# Designing a minibinder for the ribonuclease P protein component

A tyrosine on a strand stands out among the aliphatic and basic side chains of this site. The target is the ribonuclease P protein component from Alphaproteobacteria, and the binder has 89 residues.

Target sequence: MIHLQHRADFLRAAKAPYAARTGVVVQARPREDDSSDIRVGFTATKKVGNAVVRNRVKRRLREAARSLLPDLGRPGHDYVFIARAGTFDRPWQALLDDVKAALIRLGANKPARAEP

Starting binder: HSPEDYIRELEKLFKELDKASEEEADAVVRKILSVMVDFLEVIEKEDDEDGIEVLKNLIKKLKGYRKKFSPEVFDYYEDKFDFLLDLLQ

A model of the two together, with the target as the first chain:
């Protein structure tokens, strides 16, 4: 997976469409470049816990994203995965279901703007 | 746009947020976040440390608007606000 490197990339994702589930918030931003790459970022704030907790929740989200983005990720998009307070203790299958549902919702909400 | 233009627009949007109903607040906060992202790009180009401090203070101010949202909606914004503060440190 290609990781986001710059603060501005995370900030741009913050104003993009998002989906929230008990174990994660996922933001999806279509890029305006010609690259088909999927780029990813993982965050955990101080309210989630100490450094050990934050590293664990980011690792869990990285593994979920690695498992699900090949099938559910849209080319040319930046994805940011934000840990929530519940991410640490969420059963693994439930966390996978959260990420899957969020990615599906974000893909389903991207049709052409045919609506008035 | 100059840094002053962004600050003036943000002040206007905060006044709109003060007056916004619960139904309107989400749209106003999204506009504020969009302007903050644009401002940050100018701040980084000009290496403006004062602009970074202004953004930090405005994000902290946004955390005080809990009552403008349902608890569920505000939890999502609080996660975004904490994330942005971590990026600006």

All structures and effects on binding here are computed, not measured. Each round mutates the parent sequence, the best binder so far. The starting binder has no reliable docking position.

## Round 1: F83W

What does a larger ring do on binder helix 4?

Result: F83W is predicted to diminish binding. Neither version docks reliably, so contacts cannot explain why.

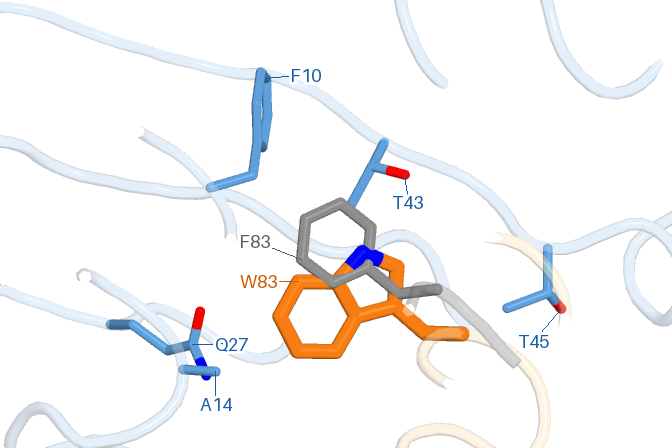
F83W near target Phe10, Ala14 and Thr43, with the old side chain gray, the new one orange and target residues blue. Each close-up shows one of several predicted models, with close polar atoms joined by dashes; the description keeps to bonds found in a majority of the models.

## Round 2: Y76E

What if an acid replaces helix 4's Tyr76?

Result: The prediction for Y76E is diminished binding, again without a dependable pose to interpret.

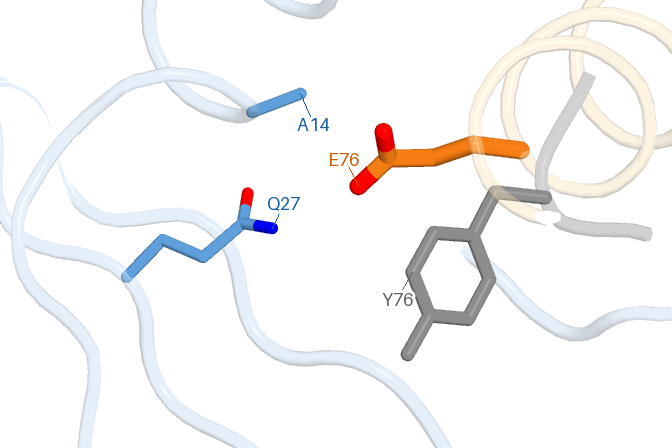
Y76E near target Ala14 and Gln27, with the old binder overlaid on the new pose.

## Round 3: Y76L

How does leucine fare there?

Result: Y76L leaves predicted binding about level. Docking stays uncertain, and the parent sequence stands.

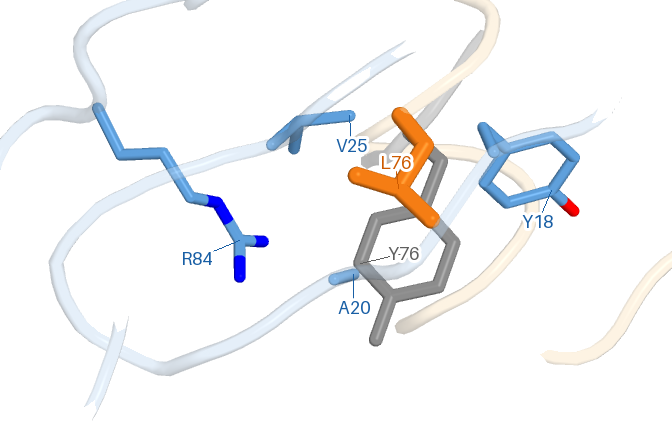
Y76L near target Tyr18, Ala20 and Val25.

## Round 4: L40I/E44F/P71K/D79V

What follows from changing helices 2 and 4 together?

Result: L40I/E44F/P71K/D79V is predicted to boost binding and is carried forward. A defined pose emerges. On helix 2, Ile40 meets target Leu11 and Phe44 lies against target Arg7. On helix 4, Val79 contacts target Val25 and Ile82, while Lys71 finds no lasting partner. Replacing acids with nonpolar groups plausibly suits these surfaces, but no mutation is isolated.

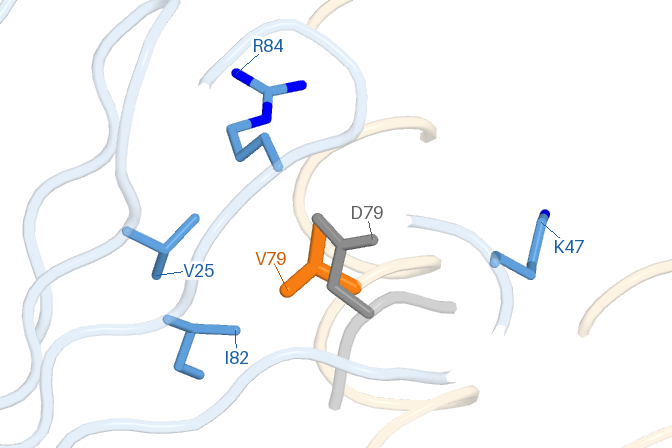
D79V among target Val25, Lys47, Ile82 and Arg84.

## Round 5: S34I

What if helix 2's Ser34 becomes larger and nonpolar?

Result: S34I brings a predicted boost in binding and joins the parent sequence. Serine only grazes target Lys15, whereas isoleucine rests against it, probably exploiting the hydrocarbon stretch below lysine's charge.

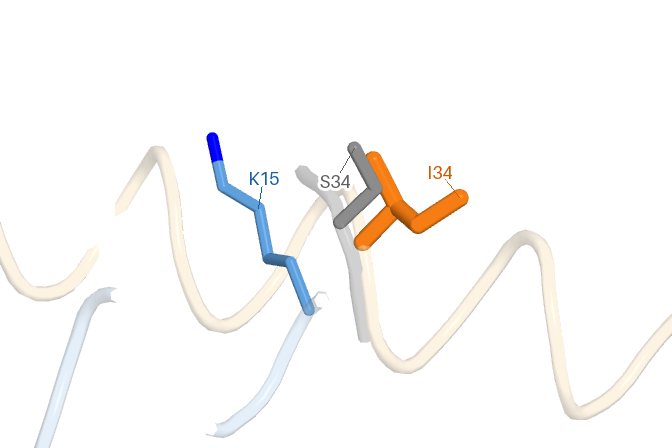
S34I beside target Lys15.

## Round 6: V37I/E41A/Y76W/D86E

How do these substitutions on helices 2 and 4 add up?

Result: V37I/E41A/Y76W/D86E is predicted to diminish binding. Ile37 adds target Ala14 to valine's partners, Leu11 and Lys15. Trp76 keeps tyrosine's contact with target Ala20, adds Tyr18 and Val25, and hydrogen-bonds to Tyr18. Glu86 touches target Thr45, as aspartate did. Ala41, however, loses glutamate's salt bridge to target Arg12 and most of its contact with Leu11, which may outweigh the gains.

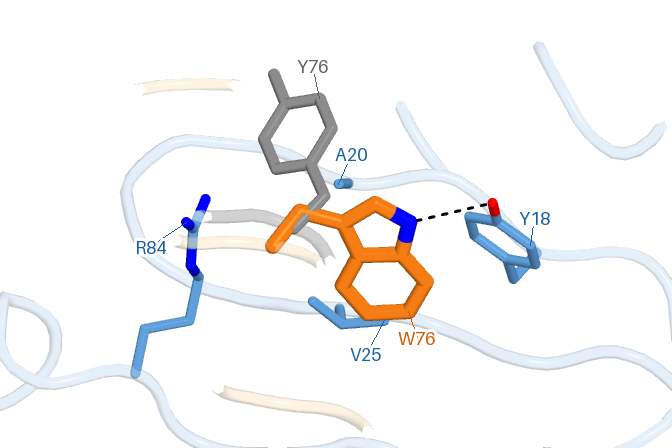
Y76W near target Tyr18, Ala20 and Val25.

## Round 7: I34L/E41R

What about an isomer swap and a charge reversal on helix 2?

Result: Predicted binding is greatly diminished by I34L/E41R. The parent's Ile34 touches target Lys15, and its Glu41 touches Leu11 and pairs with Arg12; the mutant has no reliable pose. Repulsion from Arg12 is plausible, though Leu34 may contribute.

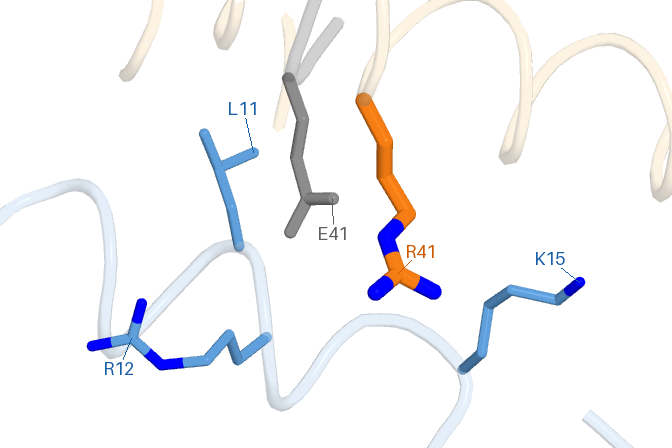
E41R near target Leu11, Arg12 and Lys15.

## Round 8: F83H

How does a smaller, polar ring compare with Phe83?

Result: F83H is expected to diminish binding. Phenylalanine contacts target Phe10, Ala14 and Thr43. Histidine keeps Thr43 and gains Ile82 but loses the other two, suggesting a poorer fit to this largely nonpolar patch.

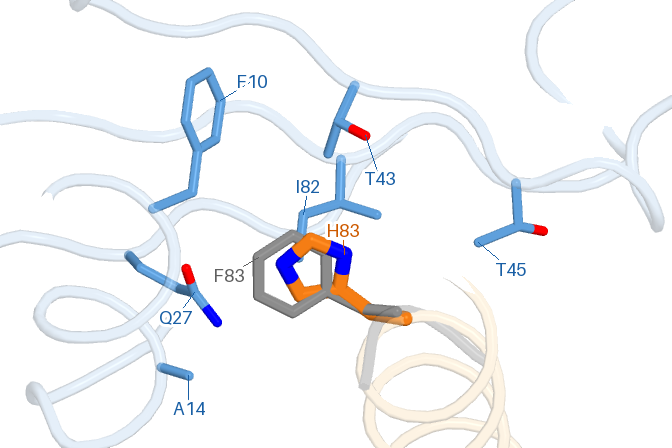
F83H among target Phe10, Ala14, Thr43 and Ile82.

## Round 9: E41M

What happens when binder position 41 stays long but loses its charge?

Result: E41M alone is predicted to diminish binding sharply, and docking becomes uncertain. Methionine cannot reproduce the salt bridge to target Arg12. Together with the alanine and arginine variants, this suggests the acid helps anchor the current pose.

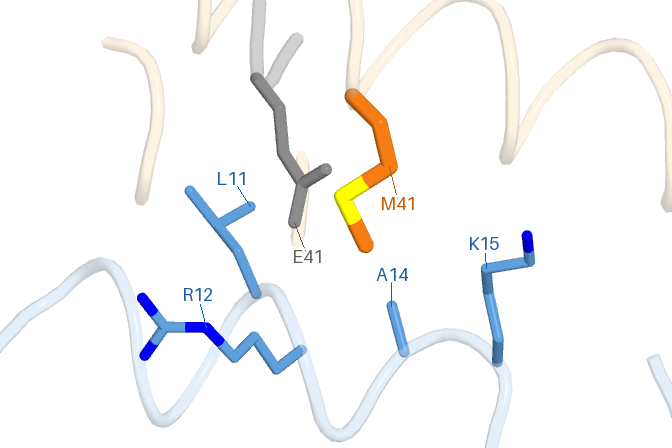
E41M near target Leu11, Arg12 and Lys15.

## Round 10: L33R/K80L

What if helix 2 gains a positive charge and helix 4 loses one?

Result: L33R/K80L is predicted to boost binding greatly and becomes the parent sequence. Leu33 had no steady partner, but Arg33 pairs with target Glu115. Leu80 gives up lysine's hydrogen bond to the target's Ala14 backbone and just brushes Ala14 and Gln27.

The pose shifts. Binder Arg30 reaches target Glu115, and binder Glu72 bonds to target Arg105 and the Ala20 backbone. Binder Glu41 leaves target Leu11 and Arg12, and binder Glu78 leaves target Lys47. The Arg12 bridge thus appears dispensable in this arrangement, and neither mutation can take sole credit.

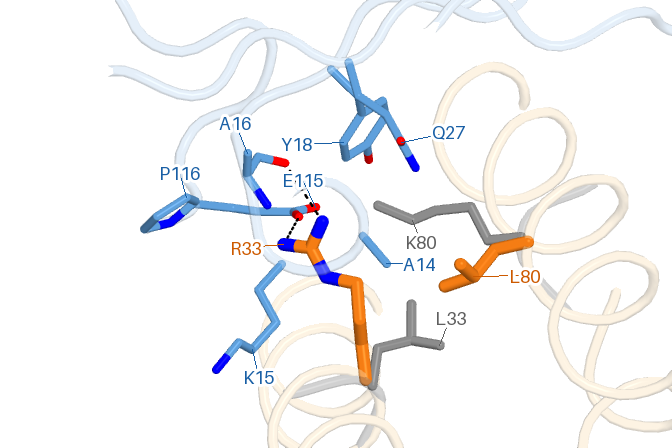
L33R/K80L near target Ala14, Tyr18, Gln27 and Glu115.

## Round 11: V73D

What does an acid do in place of helix 4's Val73?

Result: Binding is predicted to diminish with V73D. Valine skims target Tyr18, while aspartate has no steady contact. Binder Glu78 regains target Lys47, but neighboring Glu72 loses target Ala20 and Arg105, so the cost may be indirect.

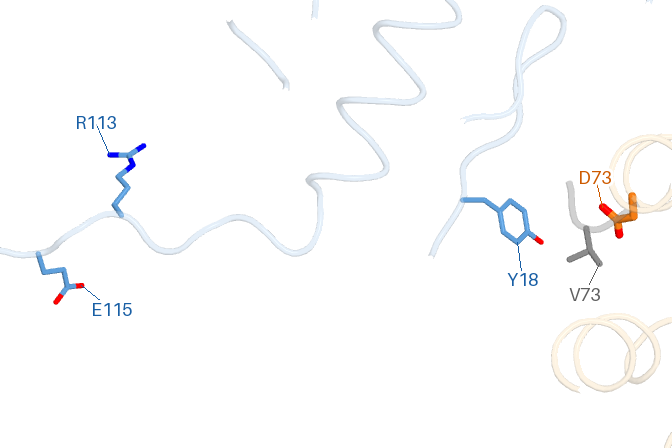
V73D near target Tyr18, Arg113 and Glu115.

## Round 12: F44E

Which suits target Arg7, a ring or an opposite charge?

Result: F44E is predicted to diminish binding. Glutamate forms a salt bridge with Arg7, but phenylalanine's broad face may cover that side chain better. Binder Glu72 also loses its bond to target Ala20.

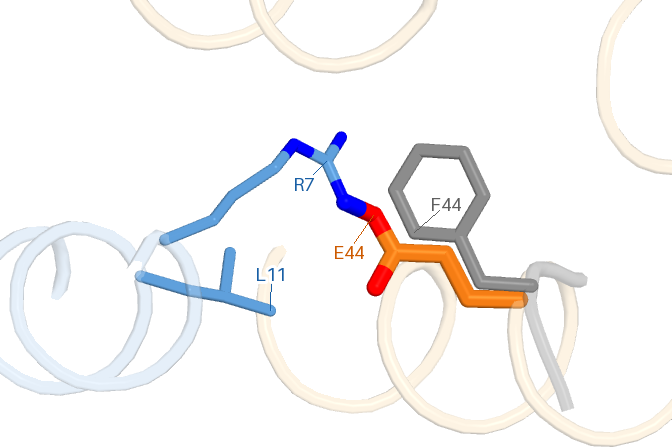
F44E beside target Arg7 and Leu11.

## Round 13: V73I

What does an extra carbon do at binder position 73?

Result: Diminished binding is the prediction for V73I. The light contact with target Tyr18 disappears. Helix 2 gains packing on target Leu11 and Ala14, but binder Arg30 and Glu72 lose their partners, again hinting at an indirect cost.

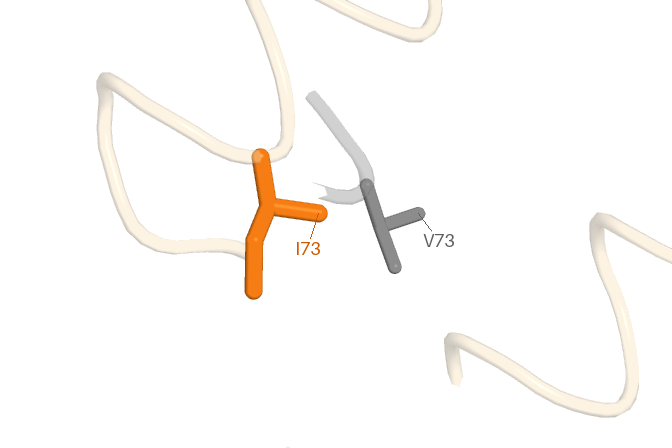
V73I, with the old binder overlaid on the new pose and no target residue close enough to draw.

## Round 14: Y76E

How does glutamate at position 76 fare in the current parent sequence?

Result: Y76E is now predicted to boost binding and is kept. Tyrosine lay against target Tyr18, Val25 and Gln27, hydrogen-bonding to Gln27 and the Ala14 backbone. Glutamate instead contacts target Ala20 and forms a salt bridge with Arg113.

The pose moves again. Binder Val37 gains target Ala14, and binder Glu41 and Phe44 gain Leu11, while binder Arg30 and Glu72 lose their partners. The contrast with round 2 suggests that this acid helps only once the surrounding interface can position it.

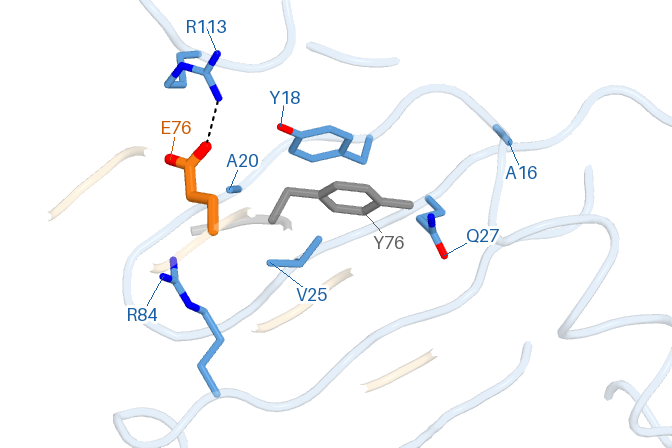
Y76E near target Tyr18, Ala20, Gln27 and Arg113.

## Round 15: D82P/L87S

What do proline and serine do late in helix 4?

Result: D82P/L87S is predicted to diminish binding substantially. Pro82 touches target Thr45 and Lys47 but lacks aspartate's salt bridge to Lys47, and may distort the helix. Ser87 keeps leucine's packing and backbone hydrogen bond with target Arg7 but loses Phe10 and Leu11. Either mutation could be responsible.

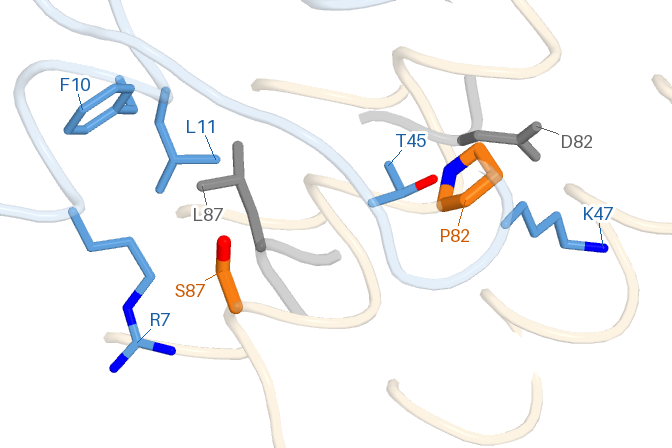
D82P/L87S near target Arg7, Phe10, Leu11, Thr45 and Lys47.

## Round 16: V73L

How does leucine compare with Val73 in this pose?

Result: With V73L, predicted binding diminishes steeply. Valine now rests against target Arg113, whereas leucine makes no steady contact. Binder Asp26 loses its bridge to Arg113, and binder Ile34 and Val37 lose target Lys15 and Leu11, respectively. Despite new contacts elsewhere, this suggests a wider disturbance.

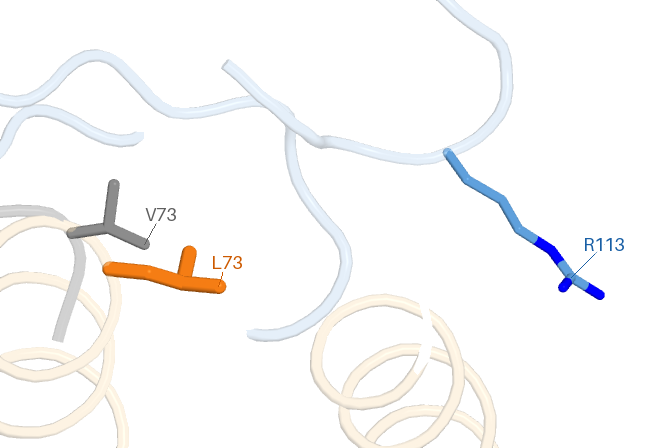
V73L beside target Arg113.

## What this target wants

The best design comes from round 14 and combines L33R/S34I/L40I/E44F/P71K/Y76E/D79V/K80L. Its modelled interface is confident, and its predicted binding is far above the starting binder's.

Final binder: HSPEDYIRELEKLFKELDKASEEEADAVVRKIRIVMVDFIEVIFKEDDEDGIEVLKNLIKKLKGYRKKFSKEVFDEYEVLFDFLLDLLQ

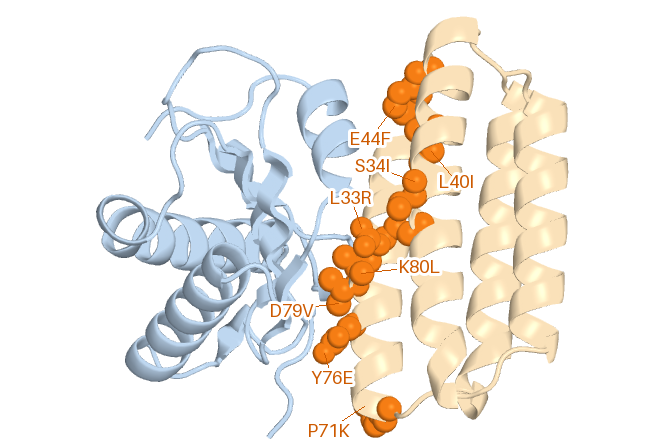
The final complex, with the target pale blue, the binder pale orange and side chains that differ from the start as orange spheres.

The predictions favor a nonpolar core on two binder helices. On helix 2, Ile34, Val37, Ile40 and Phe44 cover target Lys15, Ala14, Leu11 and Arg7. On helix 4, Val79 meets target Val25 and Ile82, Leu80 meets Tyr18, Phe83 sits against Phe10, Ala14 and Thr43, and Leu87 contacts Arg7, Phe10 and Leu11.

Around this core, they favor well-placed acids: binder Asp26 and Glu76 for target Arg113, Asp38 for Lys15, and Asp82 for Lys47. Binder Arg33 ends up bonding to the target's Ala14 and Ala16 backbone and lying against Tyr18.

The predictions argue against exchanging binder Phe83 for histidine or tryptophan, Phe44 for glutamate, or Val73 for aspartate, isoleucine or leucine. They also disfavor pairing Pro82 with Ser87. Replacing Glu41 looks risky, though it was tested only in an earlier pose.